# Substitutions in a nanobody designed against a ProQ/FINO family protein

The target was a ProQ/FINO family protein from Morganellaceae.

Target sequence: PRPKKNKAASAAKPPVPVKKTKVSEPSAVKPEKVPVPPTPPKKRMNIIEALGIITRYWPELFPDGQLRPMKIGLKEDLHLDRKVRELPVSVRTLTRCLSSVSYAGDYRLTVVAGAARYDKDGQPCGTVTPEEEADSVKRLEKLRKRQAKGKA

Starting nanobody (VHH), numbered sequentially along the chain: QVQLVESGGGLVQAGGSLRLSCAASGRTFDISAMAWFRQAPGKEREFVAAVYRFLPPHYADSVKGRFTISRDNAKNTVFLQMNSLKPEDTAVYYCAATEEYIVEPIESEFHYWGQGTQVTVSS

Modelled complex:
Amino acid sequence: PRPKKNKAASAAKPPVPVKKTKVSEPSAVKPEKVPVPPTPPKKRMNIIEALGIITRYWPELFPDGQLRPMKIGLKEDLHLDRKVRELPVSVRTLTRCLSSVSYAGDYRLTVVAGAARYDKDGQPCGTVTPEEEADSVKRLEKLRKRQAKGKA
Amino acid sequence: QVQLVESGGGLVQAGGSLRLSCAASGRTFDISAMAWFRQAPGKEREFVAAVYRFLPPHYADSVKGRFTISRDNAKNTVFLQMNSLKPEDTAVYYCAATEEYIVEPIESEFHYWGQGTQVTVSS
């Protein structure tokens, strides 16, 4: 029921299936006899890694690696472009990259009312509303509180 | 913790140039911004320039066009290239760093400070 139907008109050629090379870390920890060592958990992707991936395929979105507000709906645009261009990045990885950027404090600093938003090609596409800025301020306040608690 | 060590200060004639360096060591992963501040004798410490991980740098109006701040991420080093120096630029220059997500680089938002390096610009 959703975006899938509308994309069919723009994707004339069949997309190449996403390569499912899940070179996942094989969990070698099957026995429960040892305490689980500090394995890296399902990590929230850090912003440096996320930006590296995003700018590799969409360098005009964040020129020189500099963050700026993203177009509303950009997530959908990038997923479509990933499929059309057959990029070697999975749906899951791209989703994690976009989540990492959108919730990062560094990103939220850019989300001020009146600032332009940018599409995947670096073109202005909308502006930040005062309500969106207010949401960003709330996020930043949560991050500052978390930092204050974590200082010991 | 984070330790900051400045270098590159000295005596220079008006119109000249200097390049300051600030090397950061320790737990630098969480540093969101680094900045230069300066304090002339008898004056309050004032902001000069800031560099961020993913935002354009900021400059005080008094140094725009003359100073350039940059960062070498591989070495955790921040530089301040100071051109067209004036006697009014004479001050102790301090490197500072913060883990806070800040827009305006106000002195109170910076938690790590170097010991300072003297810059003297003679007429």

The effect of each substitution was inferred by computation, and neither structures nor outcomes were measured.

## Positions across the three binding loops

The first variant, p.Phe54Leu, replaced an aromatic ring in the binder's CDR2 loop with a branched aliphatic side chain. The starting design, which served as the reference, could not be placed reliably on the target, so Phe54 had no assignable contacts. When the substitution was modeled, the complex was destabilized, and Phe54 was kept. The variant's placement was also uncertain, leaving no contacts to explain the loss.

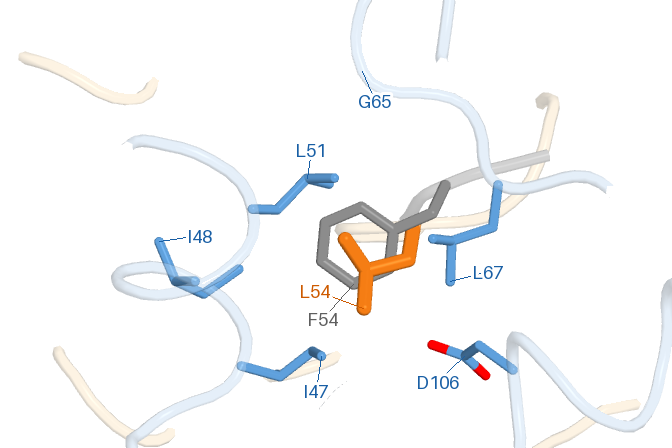
Close-up of p.Phe54Leu, with the old side chain in gray, the new one in orange and target residues, including Ile47, Leu51, Leu67 and Asp106, in blue. The close-ups each come from a single predicted structure, whose polar contacts are dashed; some don't hold up in repeat predictions, and the text doesn't count them.

The substitution p.Phe54Trp put a larger, two-ring aromatic group at the same unresolved position. On a first computed assessment, it appeared to hurt binding and was dropped. No dependable binding mode emerged, but the result suggested that aromatic character alone was not sufficient here.

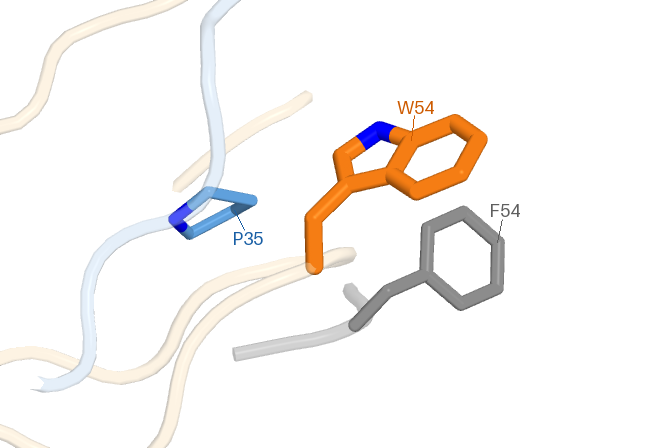
The p.Phe54Trp site with target Pro35, the old binder superposed on the new pose.

In CDR3, p.Tyr101Gln exchanged a phenol ring, whose partners were unknown, for a flexible polar amide. Predicted affinity for this variant went down, and Tyr101 stayed. The loss of a broad packing surface may have been responsible, although the complex remained too poorly defined to show this.

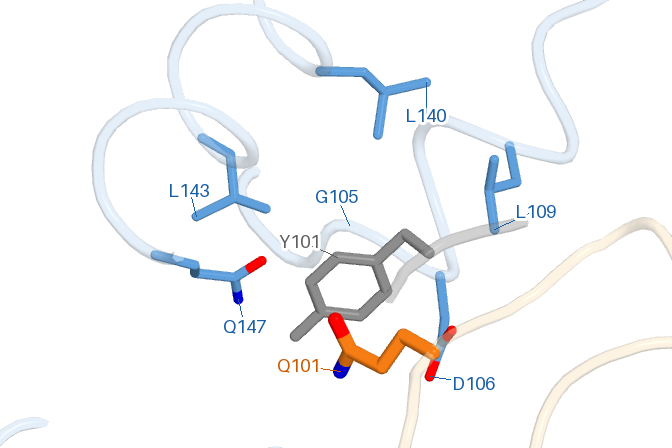
The p.Tyr101Gln site with target Gly105, Asp106, Leu109, Leu140, Leu143 and Gln147.

Also in CDR3, p.Glu99Ala removed an acidic side chain with no established contacts. It left the binder's predicted hold on the target about as it was, and the reference was unchanged. The binder's orientation was still unsettled, so the result said little about what Glu99 could contribute in a well-defined complex.

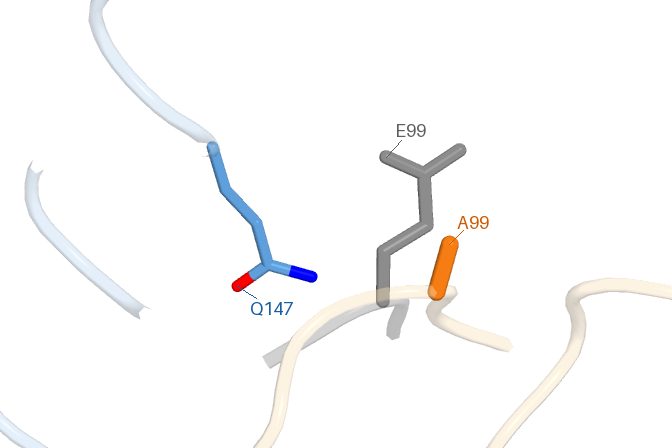
The p.Glu99Ala site with target Gln147.

Back in CDR2, p.Phe54Val introduced a short, β-branched side chain where the ring's contacts were still undetermined. The modeled complex was destabilized, and valine was not adopted. Its position on the target could not be trusted, so any contribution from its smaller surface remained conjecture.

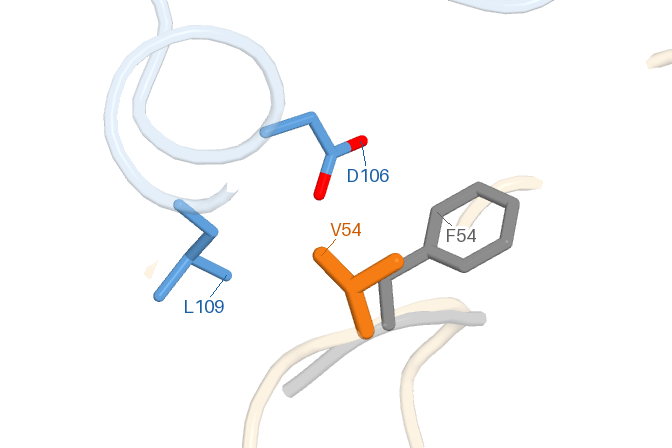
The p.Phe54Val site with target Asp106 and Leu109, the old binder superposed on the new pose.

The variant p.Phe54Met replaced the same ring with a flexible, unbranched hydrophobic chain. In the prediction, this appeared to weaken binding, and it was set aside. Again, no reliable contacts could be read. Together with leucine, tryptophan and valine, methionine suggested that the position depended on phenylalanine's particular size and shape more than on hydrophobicity in general.

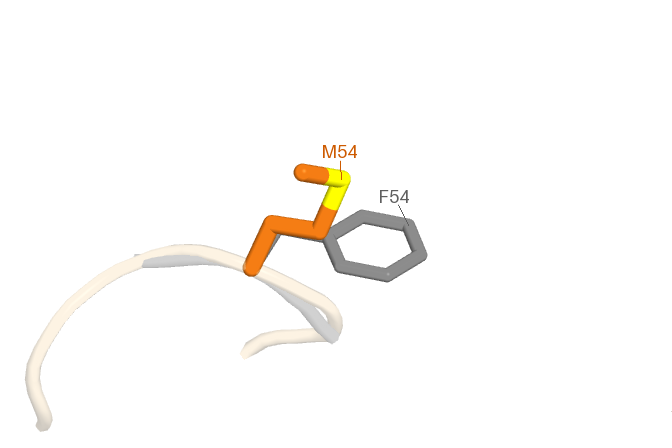
The p.Phe54Met site, the old binder superposed on the new pose, with no target residue near enough to draw.

At the neighboring binder position, also without known partners, p.Arg53Lys kept the positive charge but exchanged a guanidinium group for an amine. Predicted affinity fell, so Arg53 was retained. Arginine can donate hydrogen bonds in a paired, planar arrangement that lysine cannot match, a possible explanation that the variant's uncertain placement left untested.

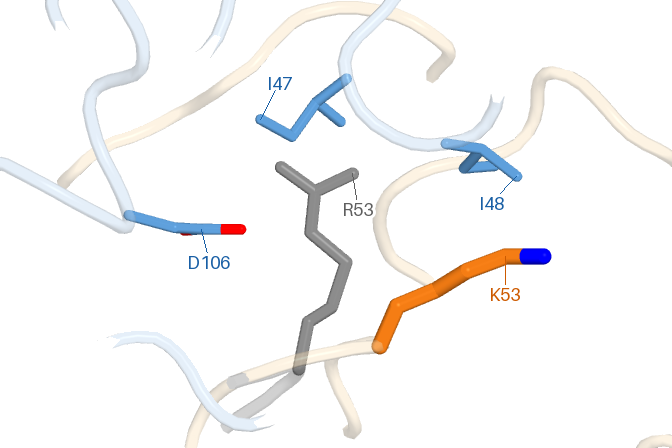
The p.Arg53Lys site with target Ile47, Ile48 and Asp106.

In CDR1, p.Ser32Glu replaced a small hydroxyl-bearing residue, whose contacts were likewise undefined, with a longer acidic one. The computed hold on the target was looser than that of the reference, which remained the starting design. With no credible binding geometry, the effects of added charge and added bulk could not be separated.

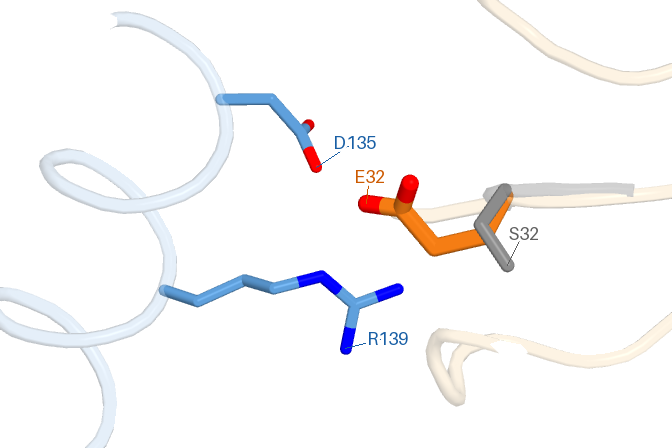
The p.Ser32Glu site with target Asp135 and Arg139, the old binder superposed on the new pose.

## The CDR3 loop

The substitution p.Ile106Arg turned a hydrophobic binder residue with no assignable contacts into a positively charged one. When it was modeled, the complex was stabilized, and this variant became the reference. The binder could now be placed on the target, yet Arg106 made no persistent contact with it. The contacts therefore did not explain the gain, which may have arisen indirectly through the shape or charge of the acidic CDR3 loop.

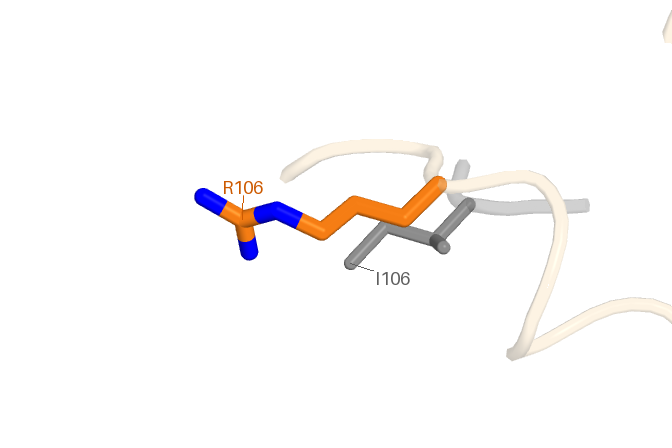
The p.Ile106Arg site, with no target residue near enough to draw.

On that background, p.Val103Arg replaced a binder valine that only grazed target Leu109. By computation, it appeared to help binding, and it was carried forward. Arg103 formed a salt bridge with target Glu133, packed against Leu109, and hydrogen-bonded to Ser136 and to the backbone of Arg108 and Val111. Elsewhere, binder Glu100 and Glu109 each gained a salt bridge with target Arg144. Arginine probably suited this site because its long stem could lie against nonpolar surface while its charged tip reached a carboxylate and backbone carbonyls that valine could not engage.

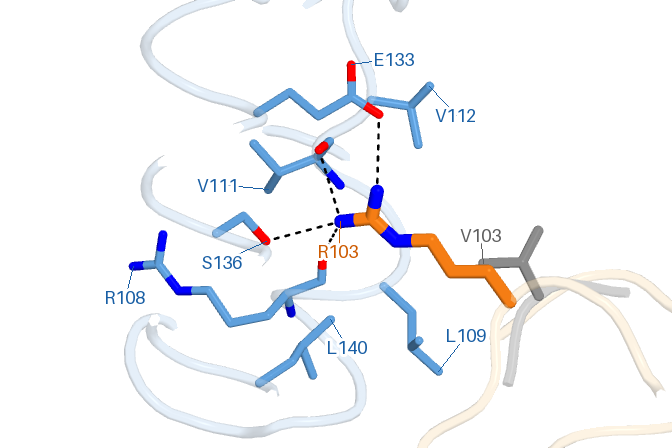
The p.Val103Arg site with target residues including Arg108, Leu109, Val111, Glu133 and Ser136.

The variant p.Tyr101Ser removed a binder ring that now rested against target Gly105, Asp106, Leu109 and Leu140. Predicted affinity dropped sharply, and Tyr101 was kept. With serine, the binder no longer had a well-defined position on the target. Since glutamine had also been unfavorable, the likely requirement was the broad ring, which spanned helical residues far apart in the target sequence and which neither polar replacement could imitate.

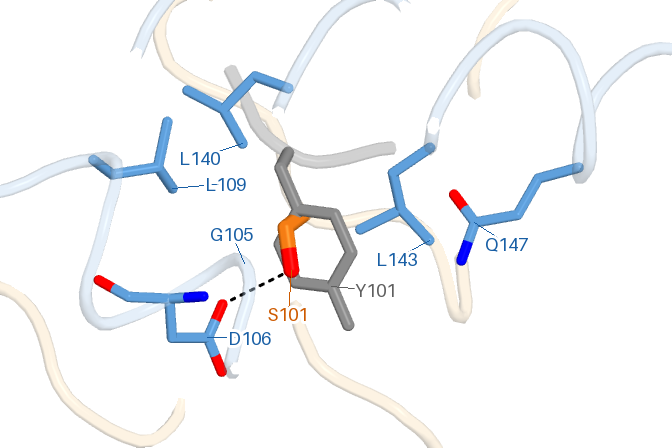
The p.Tyr101Ser site with target Gly105, Asp106, Leu109, Leu140, Leu143 and Gln147.

Next, p.Glu100Tyr replaced the binder glutamate that formed a salt bridge with target Arg144. It left the predicted hold tighter than in the reference, and the variant became the new reference. Tyr100 lay against target Arg144 and Gln147, and binder Tyr101 gained packing against Gln147. Long polar side chains on a helix offer surfaces that an aromatic ring can cover, and this packing apparently outweighed the lost charge pair.

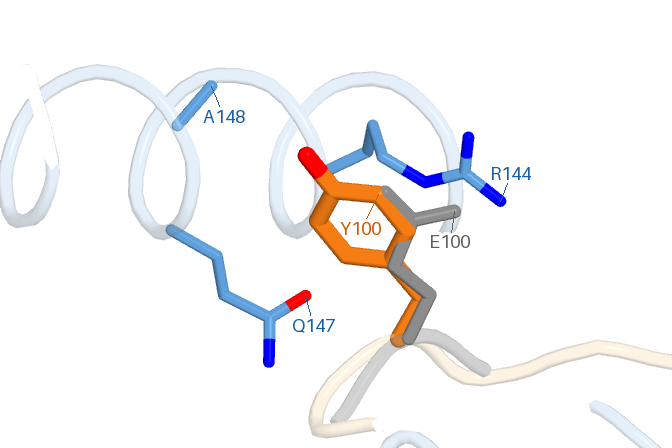
The p.Glu100Tyr site with target Arg144, Gln147 and Ala148.

## The CDR2 and CDR1 loops

In CDR2, p.Pro56Ala removed the backbone constraint of a proline that only brushed target Gln66. The stability of the modeled complex was essentially unaffected, and the reference stood. Ala56 touched Gln66 just as lightly, while binder His111 lost its packing against target Lys151. Neither the proline ring nor that distant contact seemed decisive.

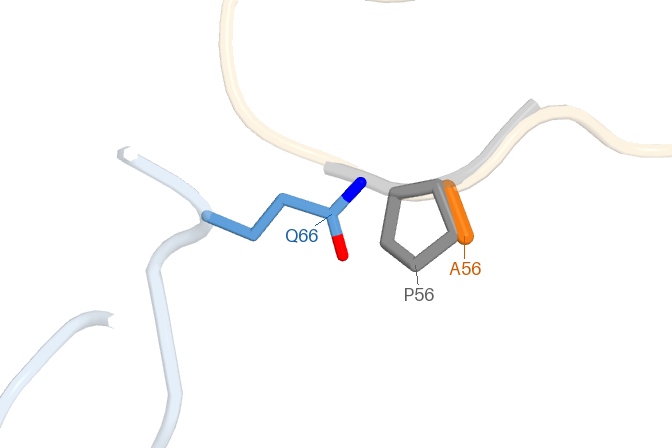
The p.Pro56Ala site with target Gln66.

The substitution p.Tyr52Arg placed a positive charge at a CDR2 position where tyrosine had no consistent target contact. It appeared neutral for predicted binding and was not retained. Arg52 made marginal contact with target Leu109, and binder Arg103 lost a hydrogen bond that it made to the Leu109 backbone in the reference. Position 52 probably engaged the target too little for either side chain to matter much.

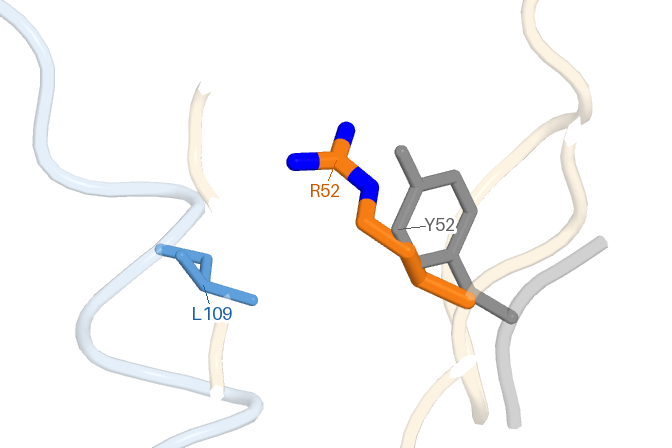
The p.Tyr52Arg site with target Leu109.

In CDR1, p.Ser32Asn introduced a neutral amide where serine made no lasting contact with the target. Predicted affinity stayed about the same, and Ser32 was kept. Asn32 just reached target Gln147, and the hydrogen bond from binder Arg103 to the backbone of target Leu109 was again lost. The position seemed to tolerate a modest neutral residue better than glutamate, although the two were tested on different references.

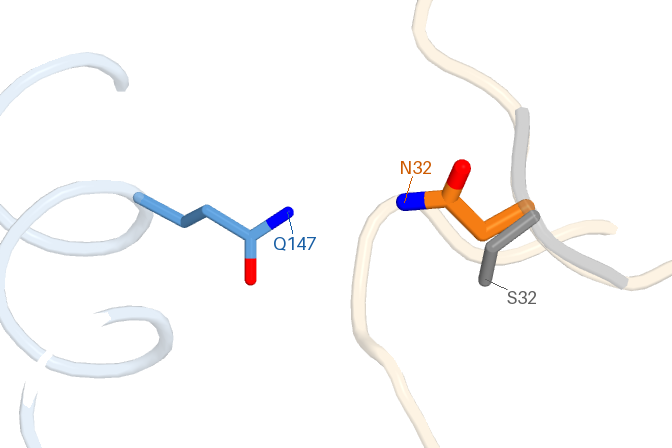
The p.Ser32Asn site with target Gln147.

The variant p.Leu55Tyr enlarged a CDR2 residue that packed against target Leu109 and hydrogen-bonded through its backbone to target Gln66. The predicted hold on the target became far looser, and Leu55 was retained. Tyr55 preserved both interactions and added packing against target Thr110, so the contacts did not account for the loss. The longer, rigid ring may have fitted poorly, or its hydroxyl may have been costly to bury.

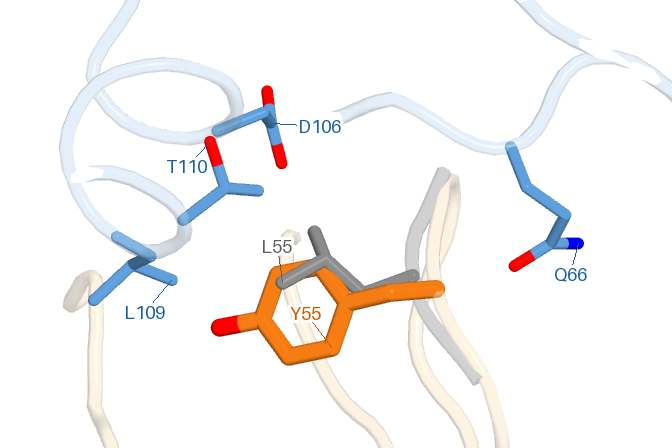
The p.Leu55Tyr site with target Gln66, Asp106, Leu109 and Thr110.

The substitution p.Pro56Ser put a small polar residue in place of the binder proline that skimmed target Gln66. When it was modeled, the complex was about as stable as before, and the reference did not change. Ser56 hydrogen-bonded to Gln66 through both its backbone and its side chain. These bonds may simply have replaced bonds to water, consistent with the similar results for proline, alanine and serine.

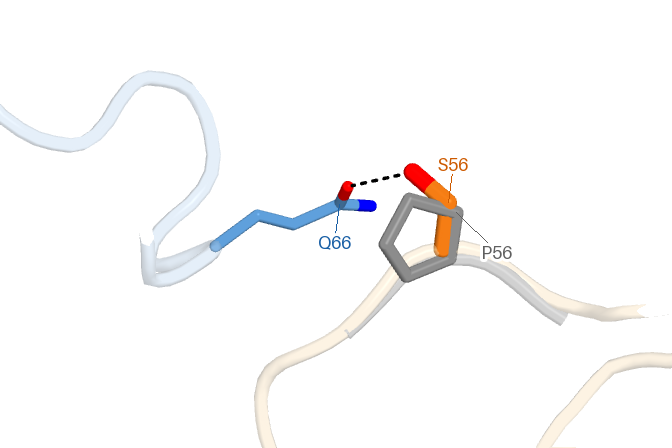
The p.Pro56Ser site with target Gln66.

## The whole interface

The best design carried p.Glu100Tyr, p.Val103Arg and p.Ile106Arg, all in CDR3. Its predicted binding was far better than that of the starting design, and its interface was modeled with confidence.

Final sequence: QVQLVESGGGLVQAGGSLRLSCAASGRTFDISAMAWFRQAPGKEREFVAAVYRFLPPHYADSVKGRFTISRDNAKNTVFLQMNSLKPEDTAVYYCAATEYYIREPRESEFHYWGQGTQVTVSS

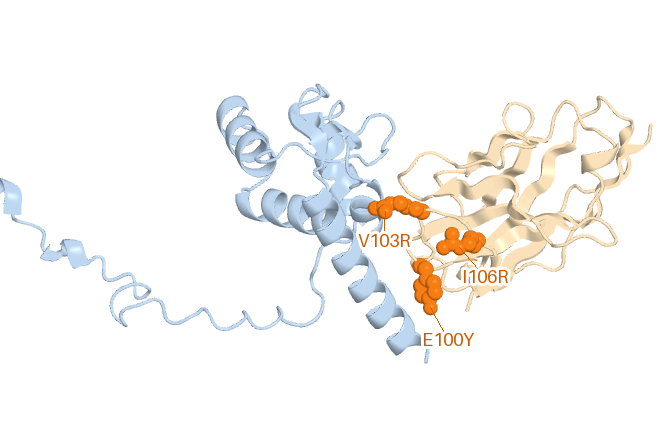
The final complex, with the target in pale blue, the binder in pale orange and the side chains that differ from the start as orange spheres.

In CDR2, the predictions favored keeping Arg53, Phe54 and Leu55. Binder Arg53 formed a salt bridge with target Asp106. Binder Phe54 sat against target Ile47, Leu51, Leu67 and Asp106 and shared a backbone-to-backbone hydrogen bond with Leu67, while binder Leu55 engaged target Leu109 and Gln66. The preferences at positions 53 and 54 were tested only before the complex was well defined, but they agreed with these contacts.

In CDR3, the predictions favored aromatic rings at positions 100 and 101 and a long, positively charged hydrogen-bond donor at 103. Binder Tyr100 covered target Arg144 and Gln147, and Tyr101 spanned target Gly105, Asp106, Leu109, Leu143 and Gln147. In the final complex, binder Arg103 paired with target Glu133, packed against Val112 and hydrogen-bonded to the backbone of Arg108 and Leu109. Binder Glu109 and Glu99 complemented target Arg144 and Lys151, respectively, with Glu99 also bonding through its backbone to Gln147, and binder His111 rested on Lys151. Arginine was preferred to isoleucine at binder position 106 despite lacking a steady partner.

The predictions argued against small or flexible polar residues at binder position 101, tyrosine at 55, lysine at 53, glutamate at 32 and every replacement tried for Phe54. Extra contacts from positions 32, 52 and 56 brought no computed gain. Overall, they favored a binder with closely matched hydrophobic side chains in CDR2, tyrosines laid against the target's helices, and arginines facing its acidic residues.